A phenylalanine on a strand of the target offers its ring to any binder that docks here, with a proline and a serine in the loop beside it and a methionine on a strand nearby. The target is NAD(+) diphosphatase from an unclassified Paenibacillus, an enzyme that hydrolyses NAD(+); the sequence shown may be one domain of it.

Target sequence: MSTAVLNRELDRILLIQQYKRKDYILLAGYVNKGENAEVALVREVKEEAGLEVIAYEYMRSQYFAPSNTLMLNYISVADTEDLSAMSDELDHAAWFTLDEAADAILPGSLAESFLLTIIDKLRQGRALEDFTAAVR

The binder is a small helical protein of 90 residues.

Starting binder: HNYSLEEIIEIAKEVFGENADIEEAIQKLAFEVLIFVYNGFSIPEMFDYFKDEYGMSEENFYKMLYYFLEEMRDSGDPDLERLAEKYLNQ

In silico complex, binder last:
Amino acid sequence: MSTAVLNRELDRILLIQQYKRKDYILLAGYVNKGENAEVALVREVKEEAGLEVIAYEYMRSQYFAPSNTLMLNYISVADTEDLSAMSDELDHAAWFTLDEAADAILPGSLAESFLLTIIDKLRQGRALEDFTAAVR
Amino acid sequence: HNYSLEEIIEIAKEVFGENADIEEAIQKLAFEVLIFVYNGFSIPEMFDYFKDEYGMSEENFYKMLYYFLEEMRDSGDPDLERLAEKYLNQ
């Protein structure tokens, strides 16, 4: 799965560095066998970035047979921006404004397409109440 | 390109050993290619990763990459098809 992690104010997006590369990407993780996608979303964001997901929205999915991967694309909303509990699995993570994130992500990529779709939705006047509250 | 599953199996054995779970090994390599392609990484950047991480030769890297790109092209997903075509036409 892949997720755009927003702050509570919906004006910043978390981008990460992984695989010993300096390019910024969206946070990604696996859905475990027998796990609901939204449970996996909450778990992965907590494990990787140390953030508590309070709301989310499913966007789309893509299947790639050679890896047996269903790439689920979510928006998630974290309750804080505190990265002090970030996992060693990430090389780096930082909060970007919407415009900074659009500039930082590699152009012409699917991750860019997903990010720009999210930014457009936010500019249409989304509030936290428009998202699905995370199950405790 | 006419790279075959048998060639990918041999690459997976070279990377993970003759006794590896070959299906799992291929899935891991395919997943990493998918992540790089999804995020727009260049072919040289991908090669540097697979060389550094697995000791993969340039010849084997291109065999693997084009096999997975052709699978993306044939996936039935319009976005993956368009993205794969971008790389295949370089």

The phenylalanine is target Phe64, and its neighbours are Pro66, Ser67 and Met71. In the starting model, binder Leu34 and Met72 pack on Phe64, while Phe68 and Glu71 pack on Pro66. The binder's second helix runs across most of the site, reaching target Tyr19, Tyr30, Leu110 and Ala111. Structures and outcomes alike are computed, not measured: the effects on binding are believable, but they remain predictions. Each round changes one or two binder residues and compares the result with the incumbent, the best design so far.

Does I35Y, made together with Y38V, leave binding intact? Both residues sit on helix 2. Ile35 packs on target Tyr19. Tyr38 hydrogen-bonds to Asn73, packs on Leu110 and Ala111, and pairs with those two backbone to backbone.

Yes, predicted binding is essentially untouched, and the incumbent stays as it was. Tyr35 still packs on Tyr19 and adds a hydrogen bond to it, but Val38 keeps only Leu110, and the whole pose shifts. A polar gain at one position may be offsetting a loss at the other, though the pair can't be separated.

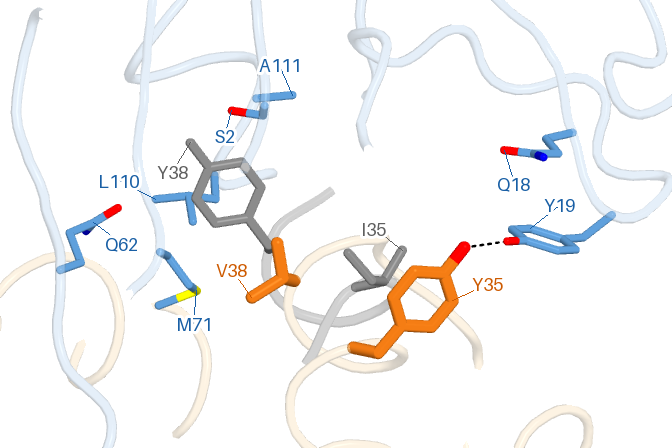
I35Y and Y38V, with the old side chains in gray, the new ones in orange and target residues including Tyr19, Leu110 and Ala111 in blue. These views use one predicted model apiece and draw its polar contacts as dashes; a bond that most other predictions lack is treated as absent in the text.

Does the pair Q27R and L83V do anything to binding at all? Gln27, on helix 2, packs on target Ser67 and Asn68. Leu83, on helix 5, packs on Leu110.

Yes, it is predicted to strengthen it, and both mutations are carried forward. Arg27 makes only slight contact with Tyr30, Ser67, Asn68 and Thr69, and Val83 stays on Leu110. Nearby, binder Glu24 now hydrogen-bonds to Tyr30 and Lys28 packs on it, while Ala30 and Phe68 leave Pro66. These contacts don't settle where the gain comes from, or which mutation brings it.

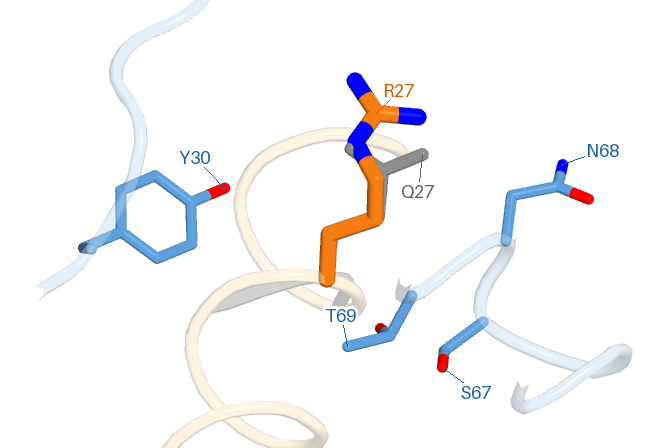
Q27R, with the old binder laid onto the new pose, beside target Tyr30, Ser67, Asn68 and Thr69.

Identify the impact of N39Q on the binding strength of this binder. Asn39 lies near the end of helix 2 and packs on target Ile25.

Predicted binding strength increases, and Gln39 joins the incumbent. It keeps the packing on Ile25, and its side chain gains a hydrogen bond to the backbone of Leu26. The likely reason is length: glutamine is one carbon longer than asparagine, with the same amide at its tip. Elsewhere Tyr38 picks up Ser2, while Glu24 and Lys28 let go of Tyr30.

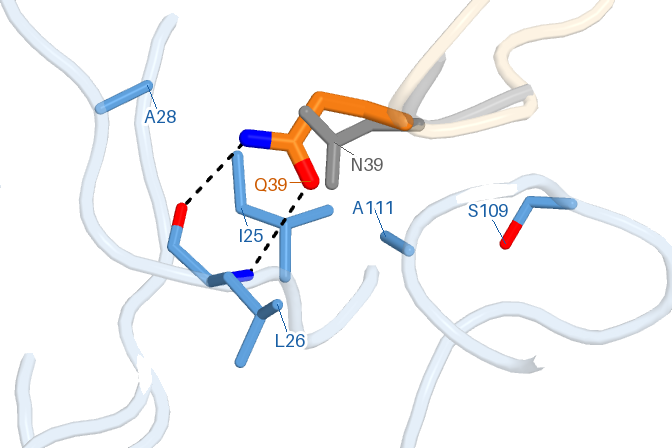
N39Q beside target Ile25, Leu26 and Ala28.

Classify the effect of R27Y with F68Q on interface affinity: enhancing, neutral, or detrimental? In the incumbent, Arg27 packs on target Ser67, and Phe68, on helix 4, packs on Phe64 and Pro66.

Detrimental, by prediction, so Arg27 and Phe68 stay. Tyr27 turns to Tyr30, and Gln68 holds Pro66 but loses Phe64. A polar amide is probably a poorer partner than an aromatic ring for this greasy pair, but tyrosine at 27 may share the blame.

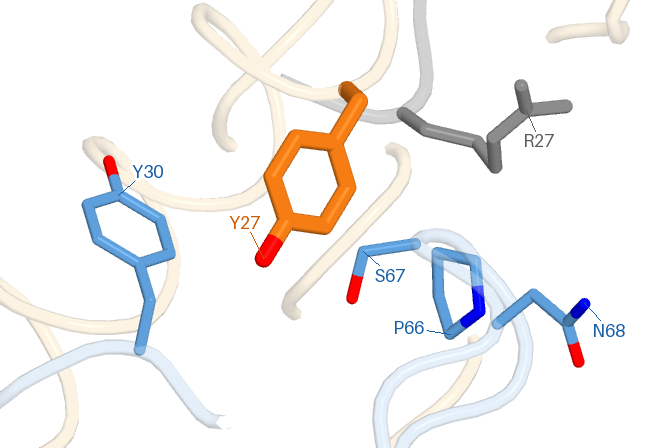
R27Y beside target Tyr30, Pro66, Ser67 and Asn68.

I'm planning to introduce L34M. What happens to binding? Leu34, in the middle of helix 2, packs on target Phe64 and Met71.

Predicted binding decreases, and leucine stays. Yet Met34 packs on the same two residues, so its own contacts don't explain the drop. The visible losses are further off: Asp77 leaves Gln62, Asp79 gives up a hydrogen bond to Gln62, and Leu80 comes away from Phe64.

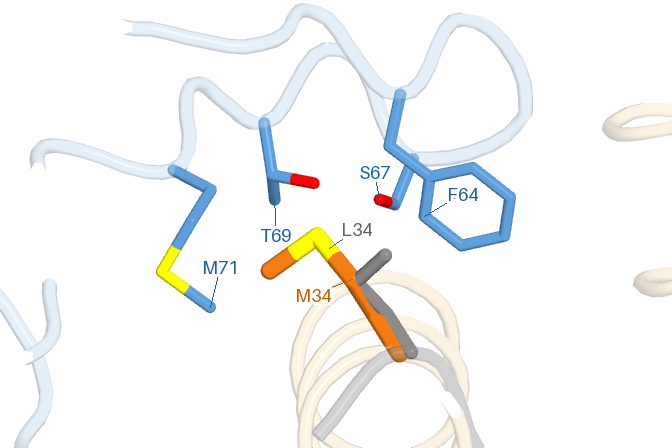
L34M beside target Phe64, Ser67, Thr69 and Met71.

Say what I35V and M72W do to the interaction with the target. Ile35 now packs on target Met71, and Met72, on helix 4, packs on Phe64.

Together they are predicted to loosen it severely, and neither is kept. Val35 touches Ala28 instead of Met71. Trp72 still packs on Phe64, but Arg27 and Ala30 lose Ser67, and Ala30 loses Pro66 as well. Tryptophan's bulk may be too much for this spot, though the smaller valine could also contribute.

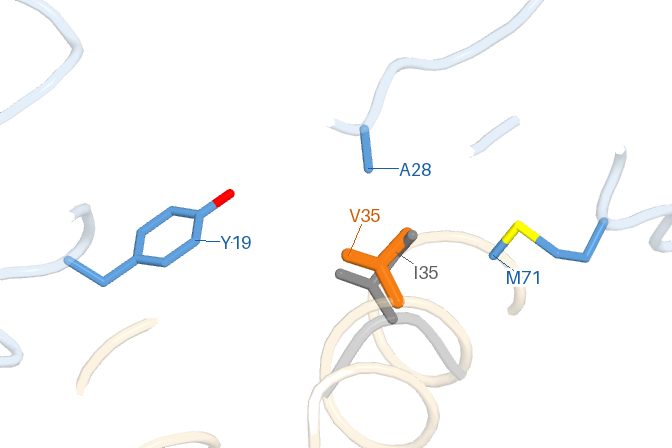
I35V beside target Tyr19, Ala28 and Met71.

Does Y38F, made with M72F, leave binding intact? Tyr38 hydrogen-bonds to target Ser2 and Asn73, packs on both and on Met71, Leu110 and Ala111, and keeps its backbone pairing with the last two. Met72 packs on Phe64.

Yes, and it is predicted to improve it; both phenylalanines go into the incumbent. Phe38 gives up the two hydrogen bonds, keeps the backbone pairing and adds Phe114 to its packing, while Phe72 stays on Phe64. Aromatic rings plausibly suit these largely greasy surroundings. The pose also shifts, bringing Glu24 back to Tyr30 and Asp21 into a salt bridge with Lys33, so credit can't be assigned to either mutation.

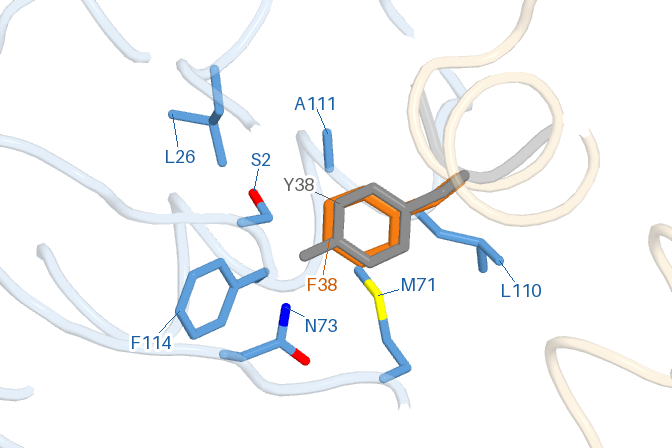
Y38F beside target Ser2, Met71, Leu110, Ala111 and Phe114.

Does E71S, paired with L80I, do anything to binding at all? Glu71, on helix 4, packs on target Phe64, Ala65, Pro66 and Ser67, and hydrogen-bonds to Ser67, including its backbone. Leu80, on helix 5, packs on Phe64.

Yes, it is predicted to weaken it, so both original residues remain. Ser71 keeps only Pro66, while Ile80 holds Phe64 and adds Gln62. Serine is probably too short to replace what glutamate does, although the change at 80 isn't ruled out.

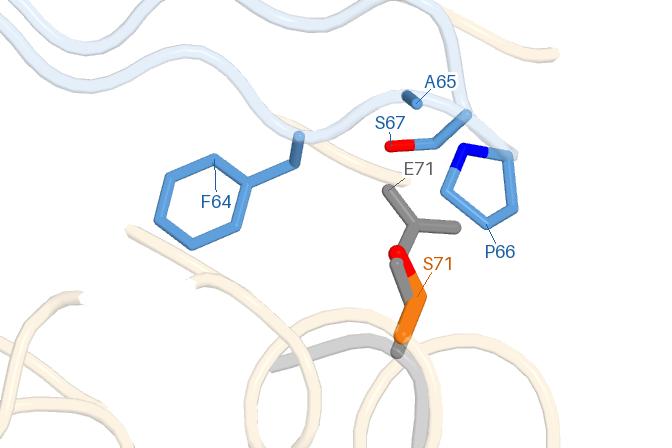
E71S beside target Phe64, Ala65, Pro66 and Ser67.

Identify the impact of R27L on the binding strength of this binder. Arg27 now hydrogen-bonds to target Tyr30, packs on Asn68 and Thr69, and makes a backbone hydrogen bond to Thr69.

Predicted binding strength falls sharply, and arginine stays. Leu27 packs on Asn68 alone, and Glu24 loses Tyr30 too. With no other mutation in this round, the loss belongs to position 27. The likely reason is that leucine's side chain can't hydrogen-bond in this polar corner.

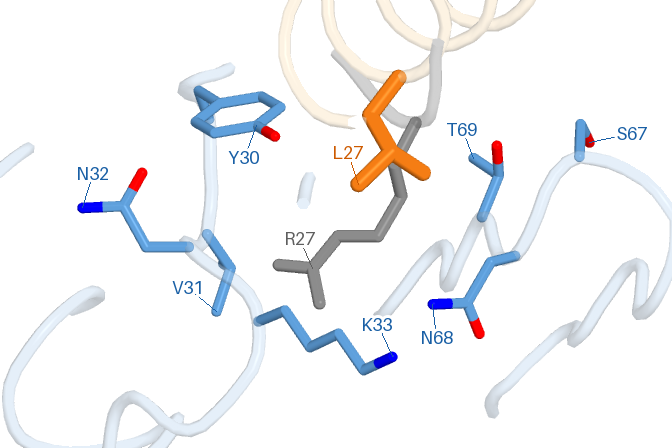
R27L beside target Tyr30, Asn68 and Thr69.

Classify the effect of S42Y with E71M on interface affinity: enhancing, neutral, or detrimental? Ser42, in the loop after helix 2, has no steady contact with the target. Glu71 has the packing and Ser67 hydrogen bonds already described.

Detrimental, by prediction, and neither is carried forward. Tyr42 does find target Arg21, and Met71 still packs on Phe64, Pro66 and Ser67. But methionine, being nonpolar, makes neither hydrogen bond to Ser67, which may outweigh the new contact.

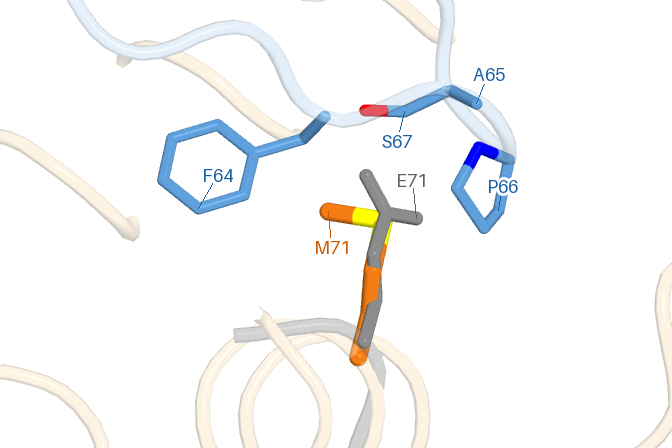
E71M beside target Phe64, Ala65, Pro66 and Ser67.

I'm planning to introduce F38Y and F68L. What happens to binding? Phe38 packs on target Ser2, Met71, Leu110, Ala111 and Phe114, with its backbone paired to Leu110 and Ala111. Phe68 packs on Ser67.

Predicted binding decreases by a large margin, so both phenylalanines stay. Tyr38 regains the hydrogen bond to Asn73 and keeps the backbone pairing, but loses Ser2 and Phe114. Leu68 makes only slight contact with Ser67. One regained hydrogen bond apparently doesn't pay for the lost packing, though the two mutations can't be told apart.

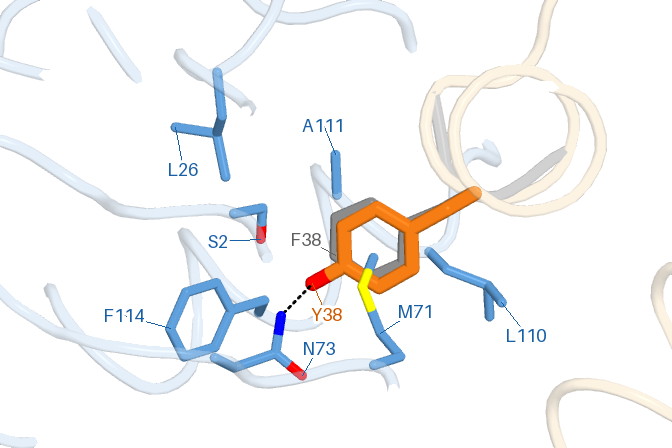
F38Y beside target Ser2, Met71, Asn73, Leu110 and Phe114.

Say what E71R does to the interaction with the target. The glutamate's contacts are unchanged: four residues packed, and Ser67 hydrogen-bonded.

It is predicted to loosen the interaction severely, and glutamate stays. Arg71 still packs on Phe64 and Pro66 but loses Ala65, Ser67 and the hydrogen bonds. Asp79 gains a salt bridge with Arg60, which evidently doesn't compensate. This mutation stands alone, so the fall traces to position 71, where a long, positively charged side chain seems a poor stand-in for a negative one.

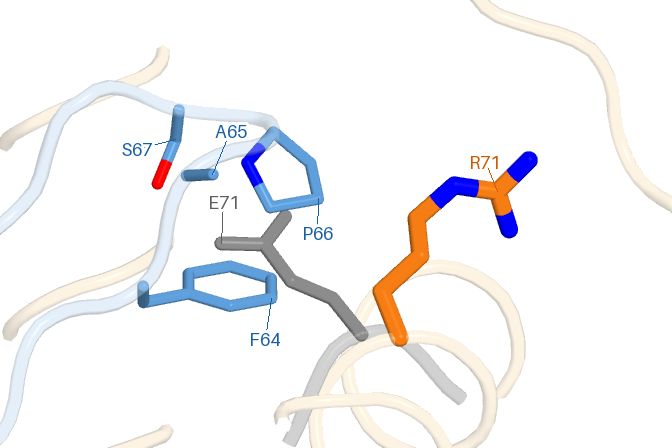
E71R beside target Phe64, Ala65, Pro66 and Ser67.

Does S42T leave binding intact? Ser42 still has no steady contact with the target.

Yes, predicted binding is essentially untouched, and the incumbent keeps its serine. Thr42 has no steady contact either, and a small polar residue replacing another away from the target would be expected to matter little.

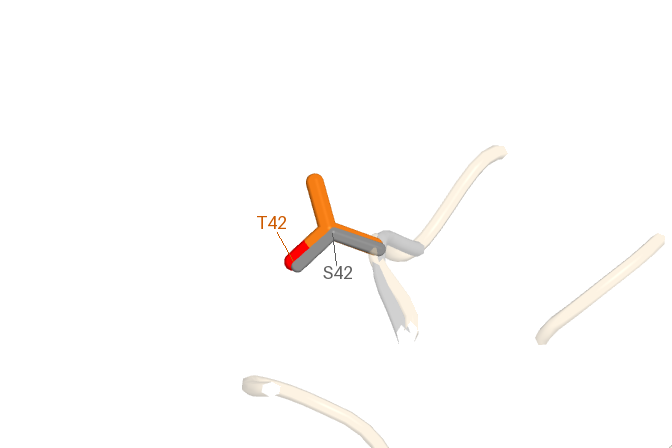
S42T, with no target residue close enough to be drawn.

Does Y67E, together with D77S, do anything to binding at all? Tyr67, on helix 4, packs on target Pro66. Asp77, in the loop after that helix, forms a salt bridge with Arg60 and packs on Gln62.

Not really; the prediction is neutral, and the incumbent is unchanged. Glu67 has no steady contact, and Ser77 only brushes Gln62. Losing a salt bridge might be expected to cost something, so perhaps these edge contacts contribute little, or the two changes offset each other.

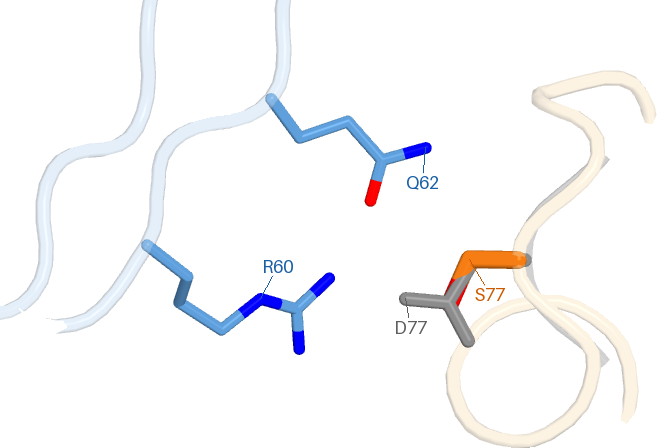
D77S beside target Arg60 and Gln62.

Identify the impact of L34F and F41L on the binding strength of this binder. Leu34 packs on target Phe64 and Met71. Phe41, in the loop after helix 2, packs on Tyr19, Arg21 and Ile25.

Predicted binding strength decreases, and both original residues stay. Phe34 keeps its two partners, but Leu41 keeps only Arg21. Leucine is smaller than phenylalanine and probably covers less of this patch; the bulkier ring at 34 may also play a part, since Ile35 and Phe38 both lose Met71.

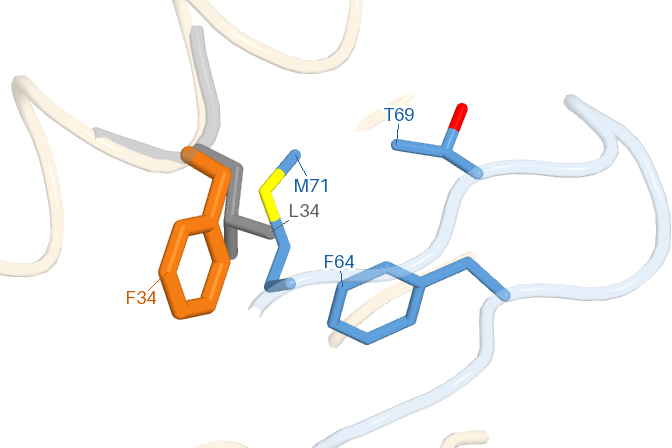
L34F beside target Phe64, Thr69 and Met71.

Classify the effect of R27L with F68P on interface affinity: enhancing, neutral, or detrimental? Arg27 holds target Tyr30, Asn68 and Thr69 as before, and Phe68 packs on Ser67.

Detrimental, by a large predicted margin, and neither is kept. Leu27 makes only slight contacts, Pro68 makes none, and Glu24 again loses Tyr30. Since R27L alone is already predicted to be very costly, this round can't show how much proline adds, though proline generally fits poorly within a helix.

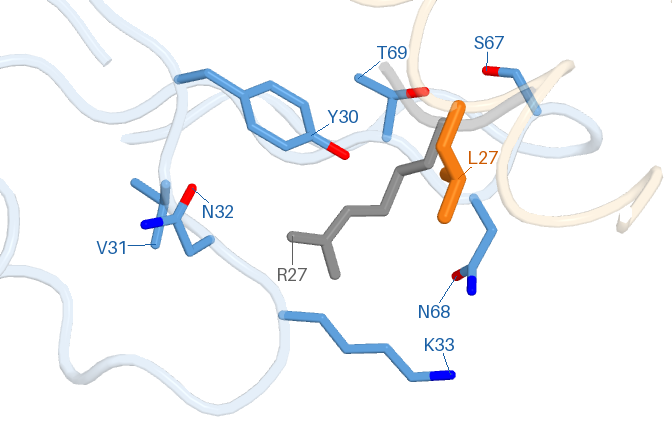
R27L, from the pair with F68P, beside target Tyr30, Ser67, Asn68 and Thr69.

The best design overall is therefore the incumbent left standing: the starting binder with Q27R, Y38F, N39Q, M72F and L83V. It is predicted to bind far better than the start.

Final binder: HNYSLEEIIEIAKEVFGENADIEEAIRKLAFEVLIFVFQGFSIPEMFDYFKDEYGMSEENFYKMLYYFLEEFRDSGDPDLERVAEKYLNQ

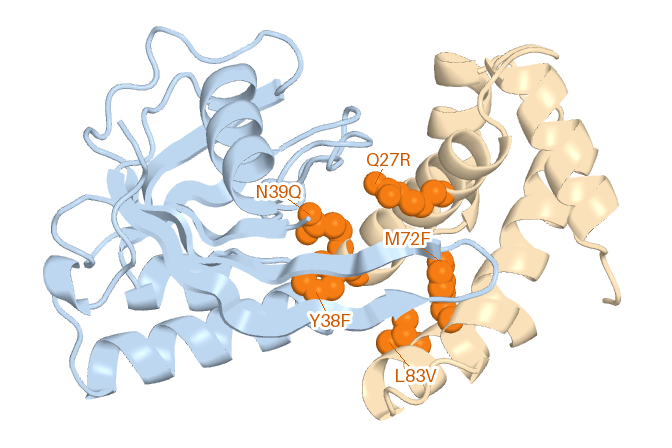
The whole final complex, with the target in pale blue, the binder in pale orange and the side chains that differ from the start as orange spheres.

What, then, does this target want from a binder? The predictions favor a polar, hydrogen-bonding residue at each end of helix 2. Arginine at 27 serves Tyr30 and Thr69, and replacing it with leucine alone is very costly. Glutamine at 39 reaches the backbone of Leu26, and does better than the shorter asparagine. Between them, leucine at 34 suits Phe64 and Met71: methionine alone is worse, and phenylalanine is worse in a pair. At 38, phenylalanine with its backbone pairing intact looks better than tyrosine, though only paired rounds say so.

On helix 4, glutamate at 71 is the firmest lesson. Arginine alone is far worse, serine and methionine fail in pairs, and all three lose the hydrogen bonds to Ser67. Aromatic side chains seem to suit 68 and 72, as well as 41 in the loop, but every test there came with a second mutation, and tryptophan at 72 belongs to a round that fails badly. Position 42 tolerates threonine, and the pair at 67 and 77 can change together at little predicted cost. What the predictions advise against is a greasy residue at 27, the loss of glutamate at 71, and trusting a new contact at the edge to repay a lost one in the core.